# A helical minibinder against a Bacillaceae anti-anti-sigma factor

The surface that the binder covers on this Bacillaceae anti-anti-sigma factor is built from helices and neighbouring loops. Hydrophobic side chains lie around a patch of serine and glycine, with charged residues along the border. The binder, a 64-residue minibinder, meets this surface with its first two helices.

Target sequence: MSIKMSDEQIGVNHTTVFVEGELDIFTIETLIEKIDRLSVTRCNVNLDGVTFIDSSGIGLLIRKVMDWKEEGRILTISDMQPVVYEVMEEMGAFIILEEVYSQ

Starting binder: MRRKRRFRRFIRFLLREFFRRLRRSGPELTPEEKLEKFLEFIERIAEAEDEEEARRIFEEMASQ

Predicted starting complex, target first:
Amino acid sequence: MSIKMSDEQIGVNHTTVFVEGELDIFTIETLIEKIDRLSVTRCNVNLDGVTFIDSSGIGLLIRKVMDWKEEGRILTISDMQPVVYEVMEEMGAFIILEEVYSQ
Amino acid sequence: MRRKRRFRRFIRFLLREFFRRLRRSGPELTPEEKLEKFLEFIERIAEAEDEEEARRIFEEMASQ
């Protein structure tokens, strides 16, 4: 087991999910399943505790952001450590996210 | 246990290599198009049961 999660309900339809550990193709599924079980309309994924993520983890997370947008829901990502931020920049994640949120 | 770790490491290696080649494929694809291709590879490689199958999938998709 390489990730731990907790959540904090901000309001009746707004949750923050805190993630700790390493996110890769094998562990990201646990986070996605947690997100999929949420009934809130707005969720923030706080990545402050994430010490490693690869492009597959970022890619799948971005797909989930796009899926929520199509459902009229908002999924955001925050508090990236420098190593995570670098991966996101390399794959153009911020360009994609900016486009999704501007619509 | 050791077999699972080696297999997972190999999968991570292939994912990193596939993405590196996508990034180097030049400006023909938008970031969204590159993401879509990468997600397709992720889906295919997730079905692989061993290193030989994973390598075949990589070779097939990276040549496109």

All structures and outcomes here are computed predictions, and none has been checked by experiment. Each round mutates the parent sequence, meaning the best binder so far, and compares the variant with it.

## Contacts along helices 1 and 2

Round 1 combines I11L + F38R. In the parent sequence, I11 on helix 1 rests against target F26, and F38 on helix 2 covers target S55 and S56. The variant ranks worse and cannot be placed reliably on the target. A charged arginine may be hard to accommodate over the serines, although the change of shape at position 11 could also contribute.

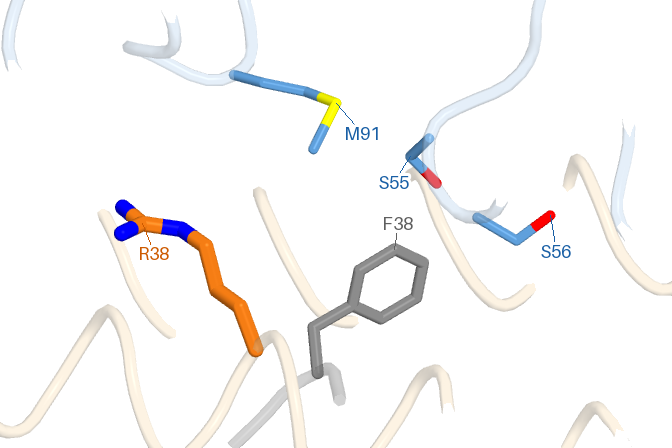
F38R is shown near target S55, S56 and M91, with the old side chain in gray, the new one in orange and target residues in blue. Each close-up shows one of several predicted models, with close polar atoms joined by dashes; the discussion ignores those that don't recur across predictions.

Round 2 tests R8Q + E32D. Binder R8 lies against target F26, while binder E32 sits close to the like charge of target E99. The result is a predicted loss, with no dependable binding geometry. Glutamine shortens the side chain beside the aromatic ring and aspartate retains the negative charge, but their effects cannot be separated.

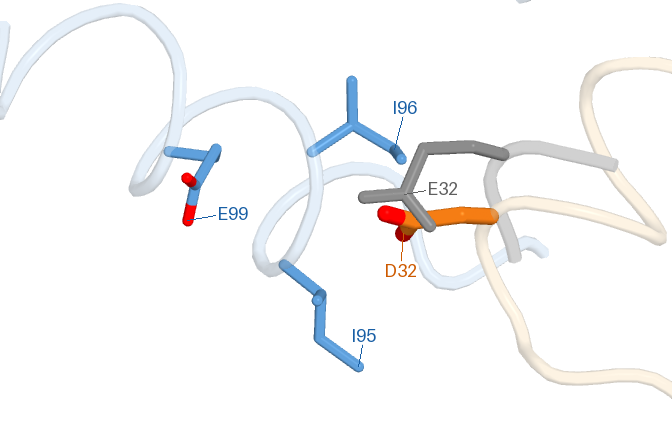
E32D is shown with target I95, I96 and E99.

In round 3, R8V + L15Y replaces the same arginine together with L15, which contacts target I25 and S56. This pair is inferior by the score, and its placement is uncertain. Valine may fall short of target F26, or tyrosine may be too bulky for the space that leucine fills.

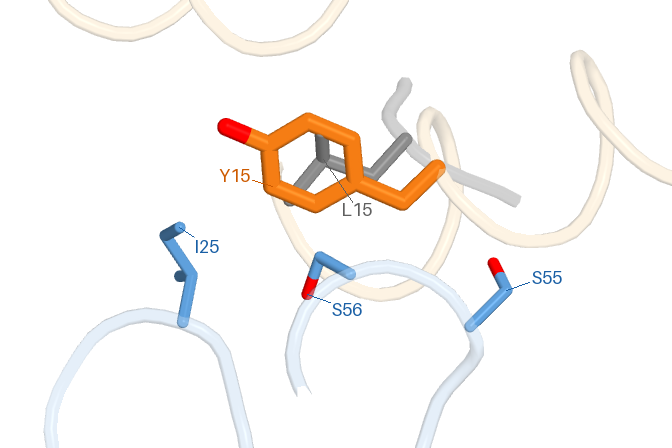
L15Y is shown with target I25, S55 and S56.

Round 4 introduces R12G + L35E. Binder R12 forms a salt bridge with target D24, and binder L35 nestles against target G59, I62 and I96. The combination is predicted to be harmful and yields no convincing complex. Either mutation could be responsible, since glycine removes the bridge and tends to destabilize helices, while glutamate brings a charge to a nonpolar patch.

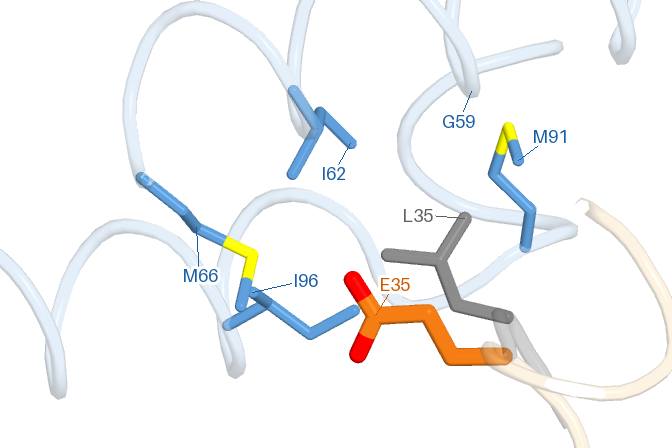
L35E is shown with target G59, I62, M66, M91 and I96, with the variant superimposed on the earlier design's pose.

Round 5 makes the single mutation F19L on helix 1, where the phenylalanine touches target S55, E90 and M91. It ranks worse, again without a reliable pose. Leucine preserves the hydrophobic character of the position, and the contacts offer no clear explanation.

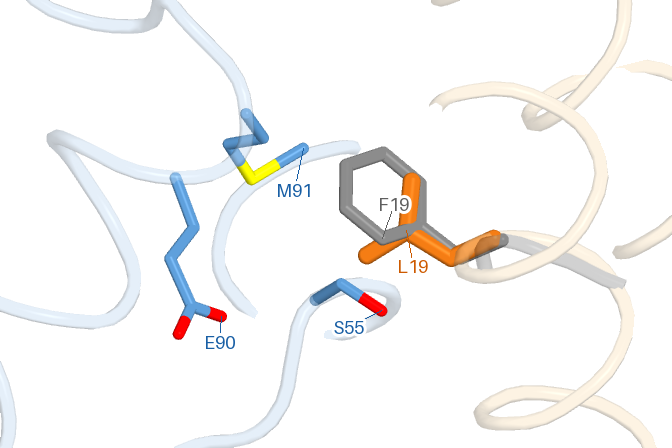
F19L is overlaid on the earlier design's pose, beside target S55, E90 and M91.

R12F, in round 6, replaces the arginine that pairs with target D24. The mutation is predicted to be harmless, ranking about level with the parent sequence, and is not retained. The new ring lies against target D24 and F26, and a salt bridge appears between binder E43 and target R63. These contacts may compensate for the lost charge pair.

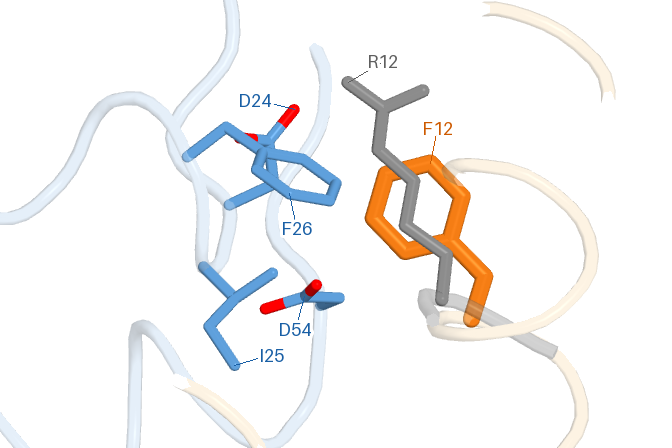
R12F is shown with target D24, I25, F26 and D54.

Round 7 pairs R12M + L35F, altering both the salt bridge to target D24 and the leucine against target G59, I62 and I96. The variant is inferior by the score and finds no well-defined position. Because position 12 tolerates phenylalanine, crowding by the ring at 35 is a plausible cause, though methionine is not tested alone.

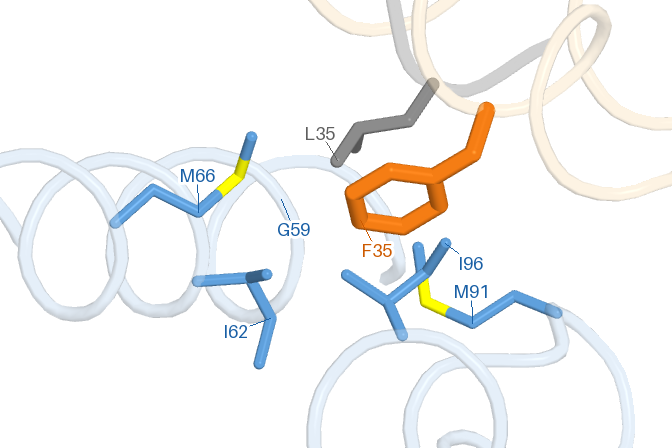
L35F is shown with target G59, I62, M66, M91 and I96.

## The region around target S55 and I25

In round 8, F19I + F38L exchanges two aromatic residues for aliphatic ones. Binder F19 contacts target S55, E90 and M91, and binder F38 contacts target S55 and S56. The outcome is a predicted gain, and the variant becomes the parent sequence. I19 keeps all the partners of the old ring, while L38 keeps S55. Elsewhere, binder F7, R23 and A46 come to rest against target F26, E90 and I25, respectively. Less bulk around S55 may let the helices settle more closely, but the credit belongs to the pair.

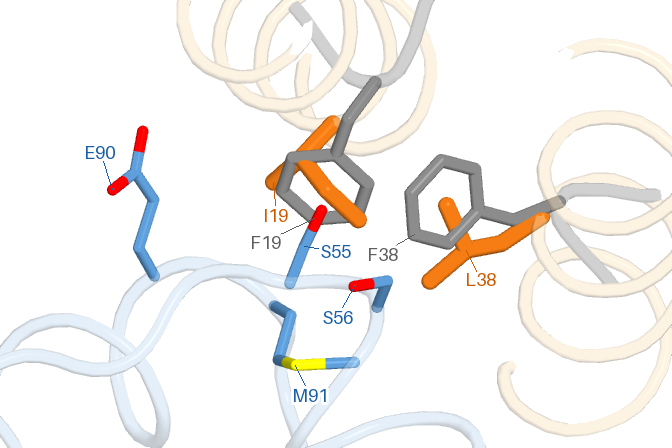
F19I + F38L is shown with target S55, S56, E90 and M91.

Round 9 applies I19G, removing the side chain that touches target S55, E90 and M91. The rank is essentially unchanged, and the parent sequence keeps isoleucine. Glycine only grazes S55, and binder F7 loses its contact with target F26. In this background, packing at position 19 seems to contribute little, which also cautions against attributing the F19L result simply to a smaller side chain.

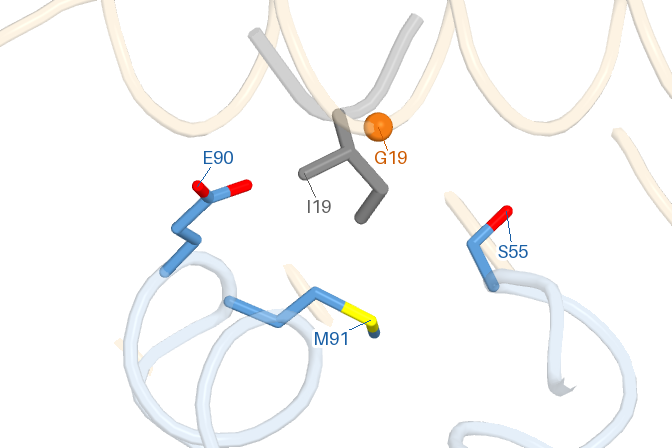
I19G is shown with target S55, E90 and M91.

Round 10 examines A46V on helix 2, where the alanine meets target I25. The predicted loss is large, and no trustworthy pose remains. Valine adds two methyl groups close to the backbone and favors helices less than alanine does. The likely reading is that this position has little spare room.

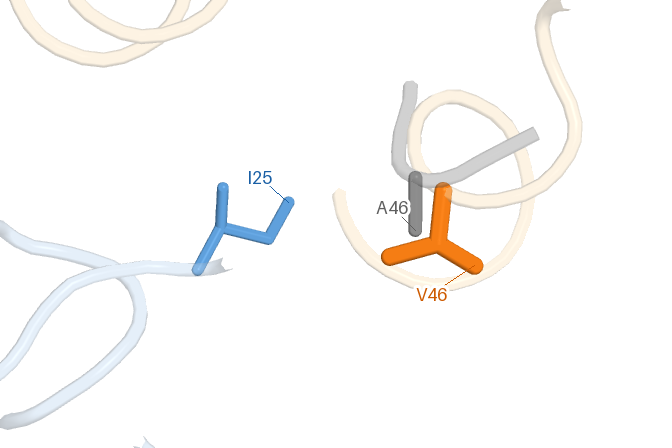
A46V is shown with target I25.

## Helix 3, the loop and the interface helices

A62L, in round 11, changes a residue on binder helix 3 that has no consistent contact with the target. It ranks better and is carried forward. The leucine has no steady target partner either, so the contacts do not explain the gain. An indirect effect on the binder's own fold is possible.

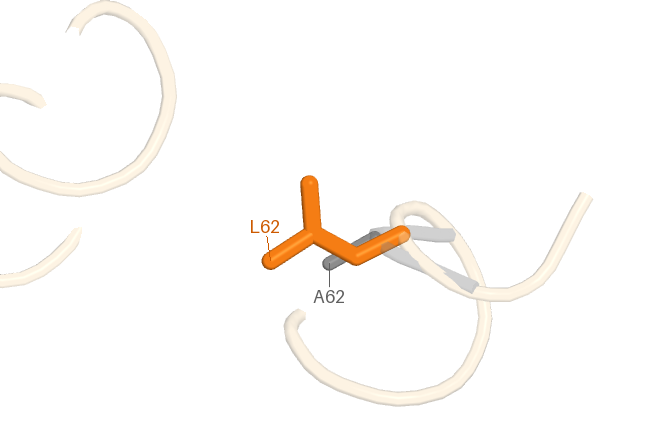
A62L is shown with no target residue near enough to be drawn.

Round 12 joins R12I + G26P. In the current parent sequence, R12 forms salt bridges with target E22 and D24 and leans on target F52, while binder G26 sits in a loop without a regular target partner. The variant is far inferior by the score, and its placement is unreliable. Isoleucine cannot form the bridges, and proline may force the loop into an unsuitable shape. The earlier tolerance of R12F suggests that lost charge need not be the whole explanation.

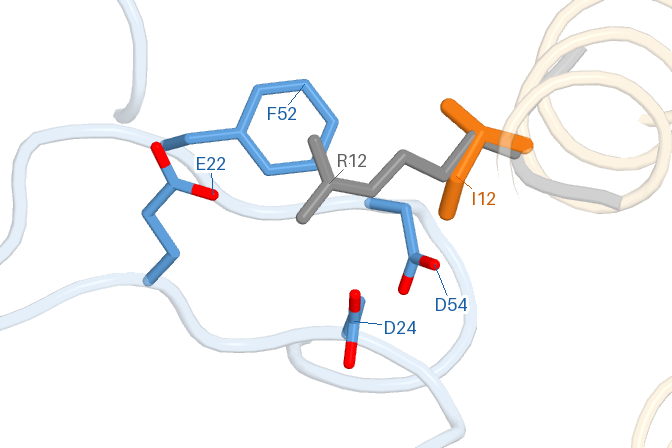
R12I is shown with target E22, D24, F52 and D54, with the variant superimposed on the earlier design's pose.

Round 13 tests I19F + L38H. Binder I19 lies against target S55, E90 and M91, and binder L38 against S55. Together the mutations are predicted to be harmful. F19 keeps the same partners, and H38 both touches S55 and forms a hydrogen bond with it. That bond may not repay the cost of returning rings to both positions, or of shielding a polar histidine from water.

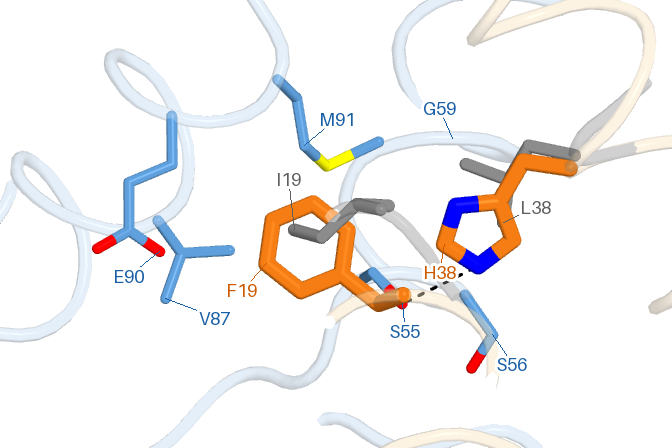
I19F + L38H is shown with target S55, S56, G59, V87, E90 and M91.

## The rim of the interface

Round 14 brings R16L + G26K. Binder R16 on helix 1 forms a salt bridge with target E90, whereas binder G26 has no lasting target contact. This variant is superior by the score and becomes the parent sequence. L16 settles against target D54 and V87, and binder R12 adds packing against target D24. Binder K26 still has no steady partner. Nonpolar contact with V87 may be worth more than an exposed salt bridge, although an effect of lysine on the loop cannot be excluded.

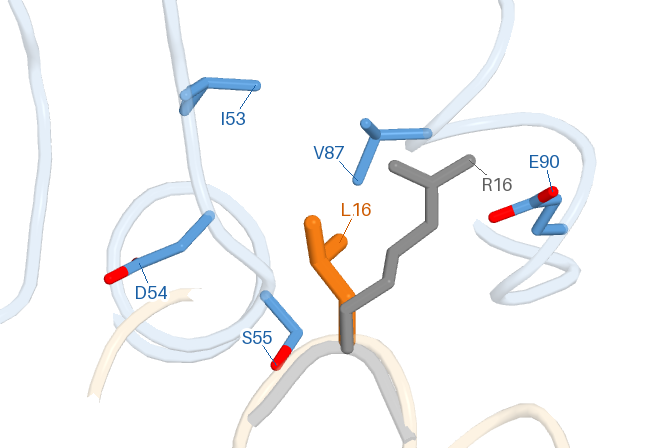
R16L is shown with target I53, D54, S55, V87 and E90.

In round 15, E32L replaces a glutamate on helix 2 that only brushes target I96. The mutation is predicted to be helpful and is kept. Leucine now lies against target M66, probably extending the hydrophobic contact made by binder P31 and L35. It also removes the negative charge that sat near target E99 in the starting design, a charge that E32D preserves.

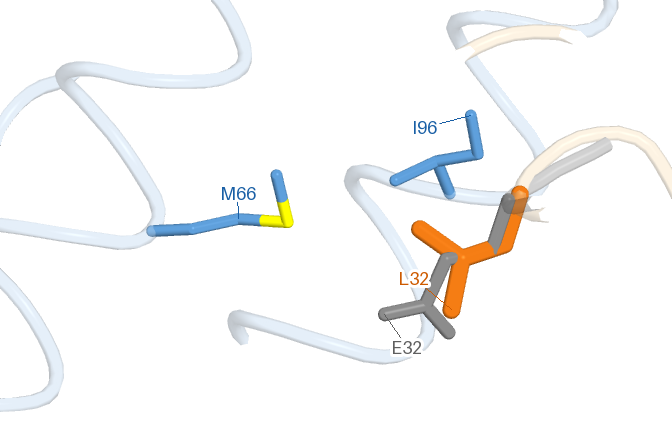
E32L is shown with target M66 and I96.

Round 16 makes F10Y, at a helix 1 position with no persistent target contact. It ranks about the same, so phenylalanine stays. Tyrosine likewise finds no steady partner, and its hydroxyl presumably adds nothing to the interface.

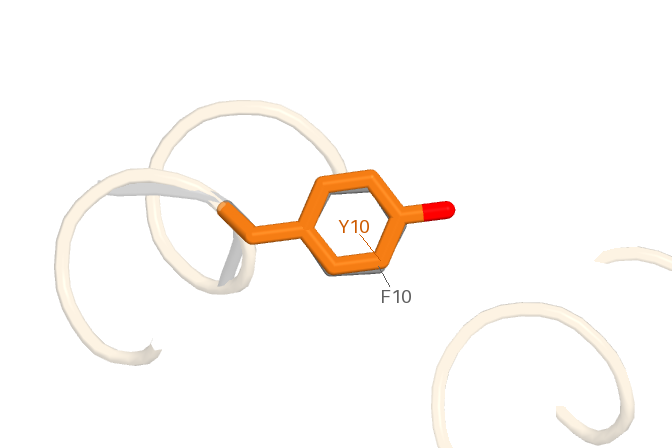
F10Y is shown with no target residue close enough to appear.

## The assembled interface

The best design is the round 15 variant, carrying R16L + F19I + G26K + E32L + F38L + A62L. It ranks far better than the starting binder, and its interface is predicted with confidence.

Final binder: MRRKRRFRRFIRFLLLEFIRRLRRSKPELTPLEKLEKLLEFIERIAEAEDEEEARRIFEEMLSQ

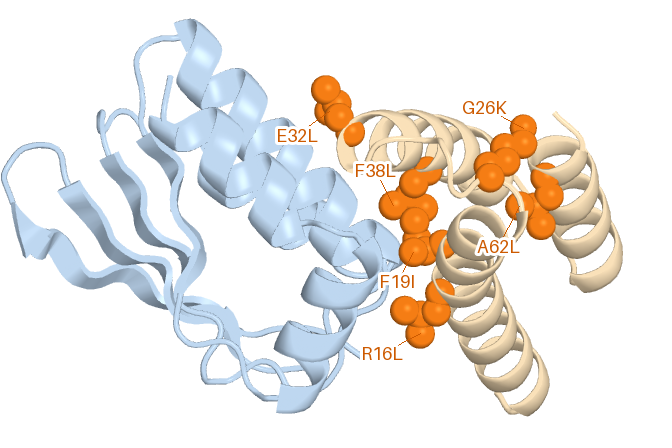
The whole final complex is shown with the target in pale blue, the binder in pale orange and the side chains that differ from the start as orange spheres.

## What the target wants from a binder

The predictions favor a mostly aliphatic centre. On binder helix 1, L15 lies against target I25, D54 and S56 and makes a backbone hydrogen bond to S55, while L16 reaches target D54 and V87. Binder I19 touches target M91, although glycine there ranks similarly. On helix 2, binder L35 covers target G59, I62 and I96, and L38, L39 and I42 follow target S55, R63 and the S56–L60 patch, respectively. Binder P31 meets target G92, I95 and I96, and the leucine at binder position 32 extends the hydrophobic face to target M66.

At the border, binder F7, R8 and I11 gather around target F26. Arginines suit the acidic residues in the modelled complex: binder R8 pairs with target D24, R12 with E22 and D24, and R20 with E90. Not every salt bridge appears necessary, since phenylalanine is tolerated at binder position 12 and leucine accompanies a gain at 16.

The predictions favor keeping binder position 46 as small as alanine, and they disfavor F19L in the starting background. With less certainty, because these mutations come only in pairs, they argue against charged or aromatic side chains at binder positions 35 and 38, tyrosine at 15, shorter replacements for R8, and proline at loop position 26.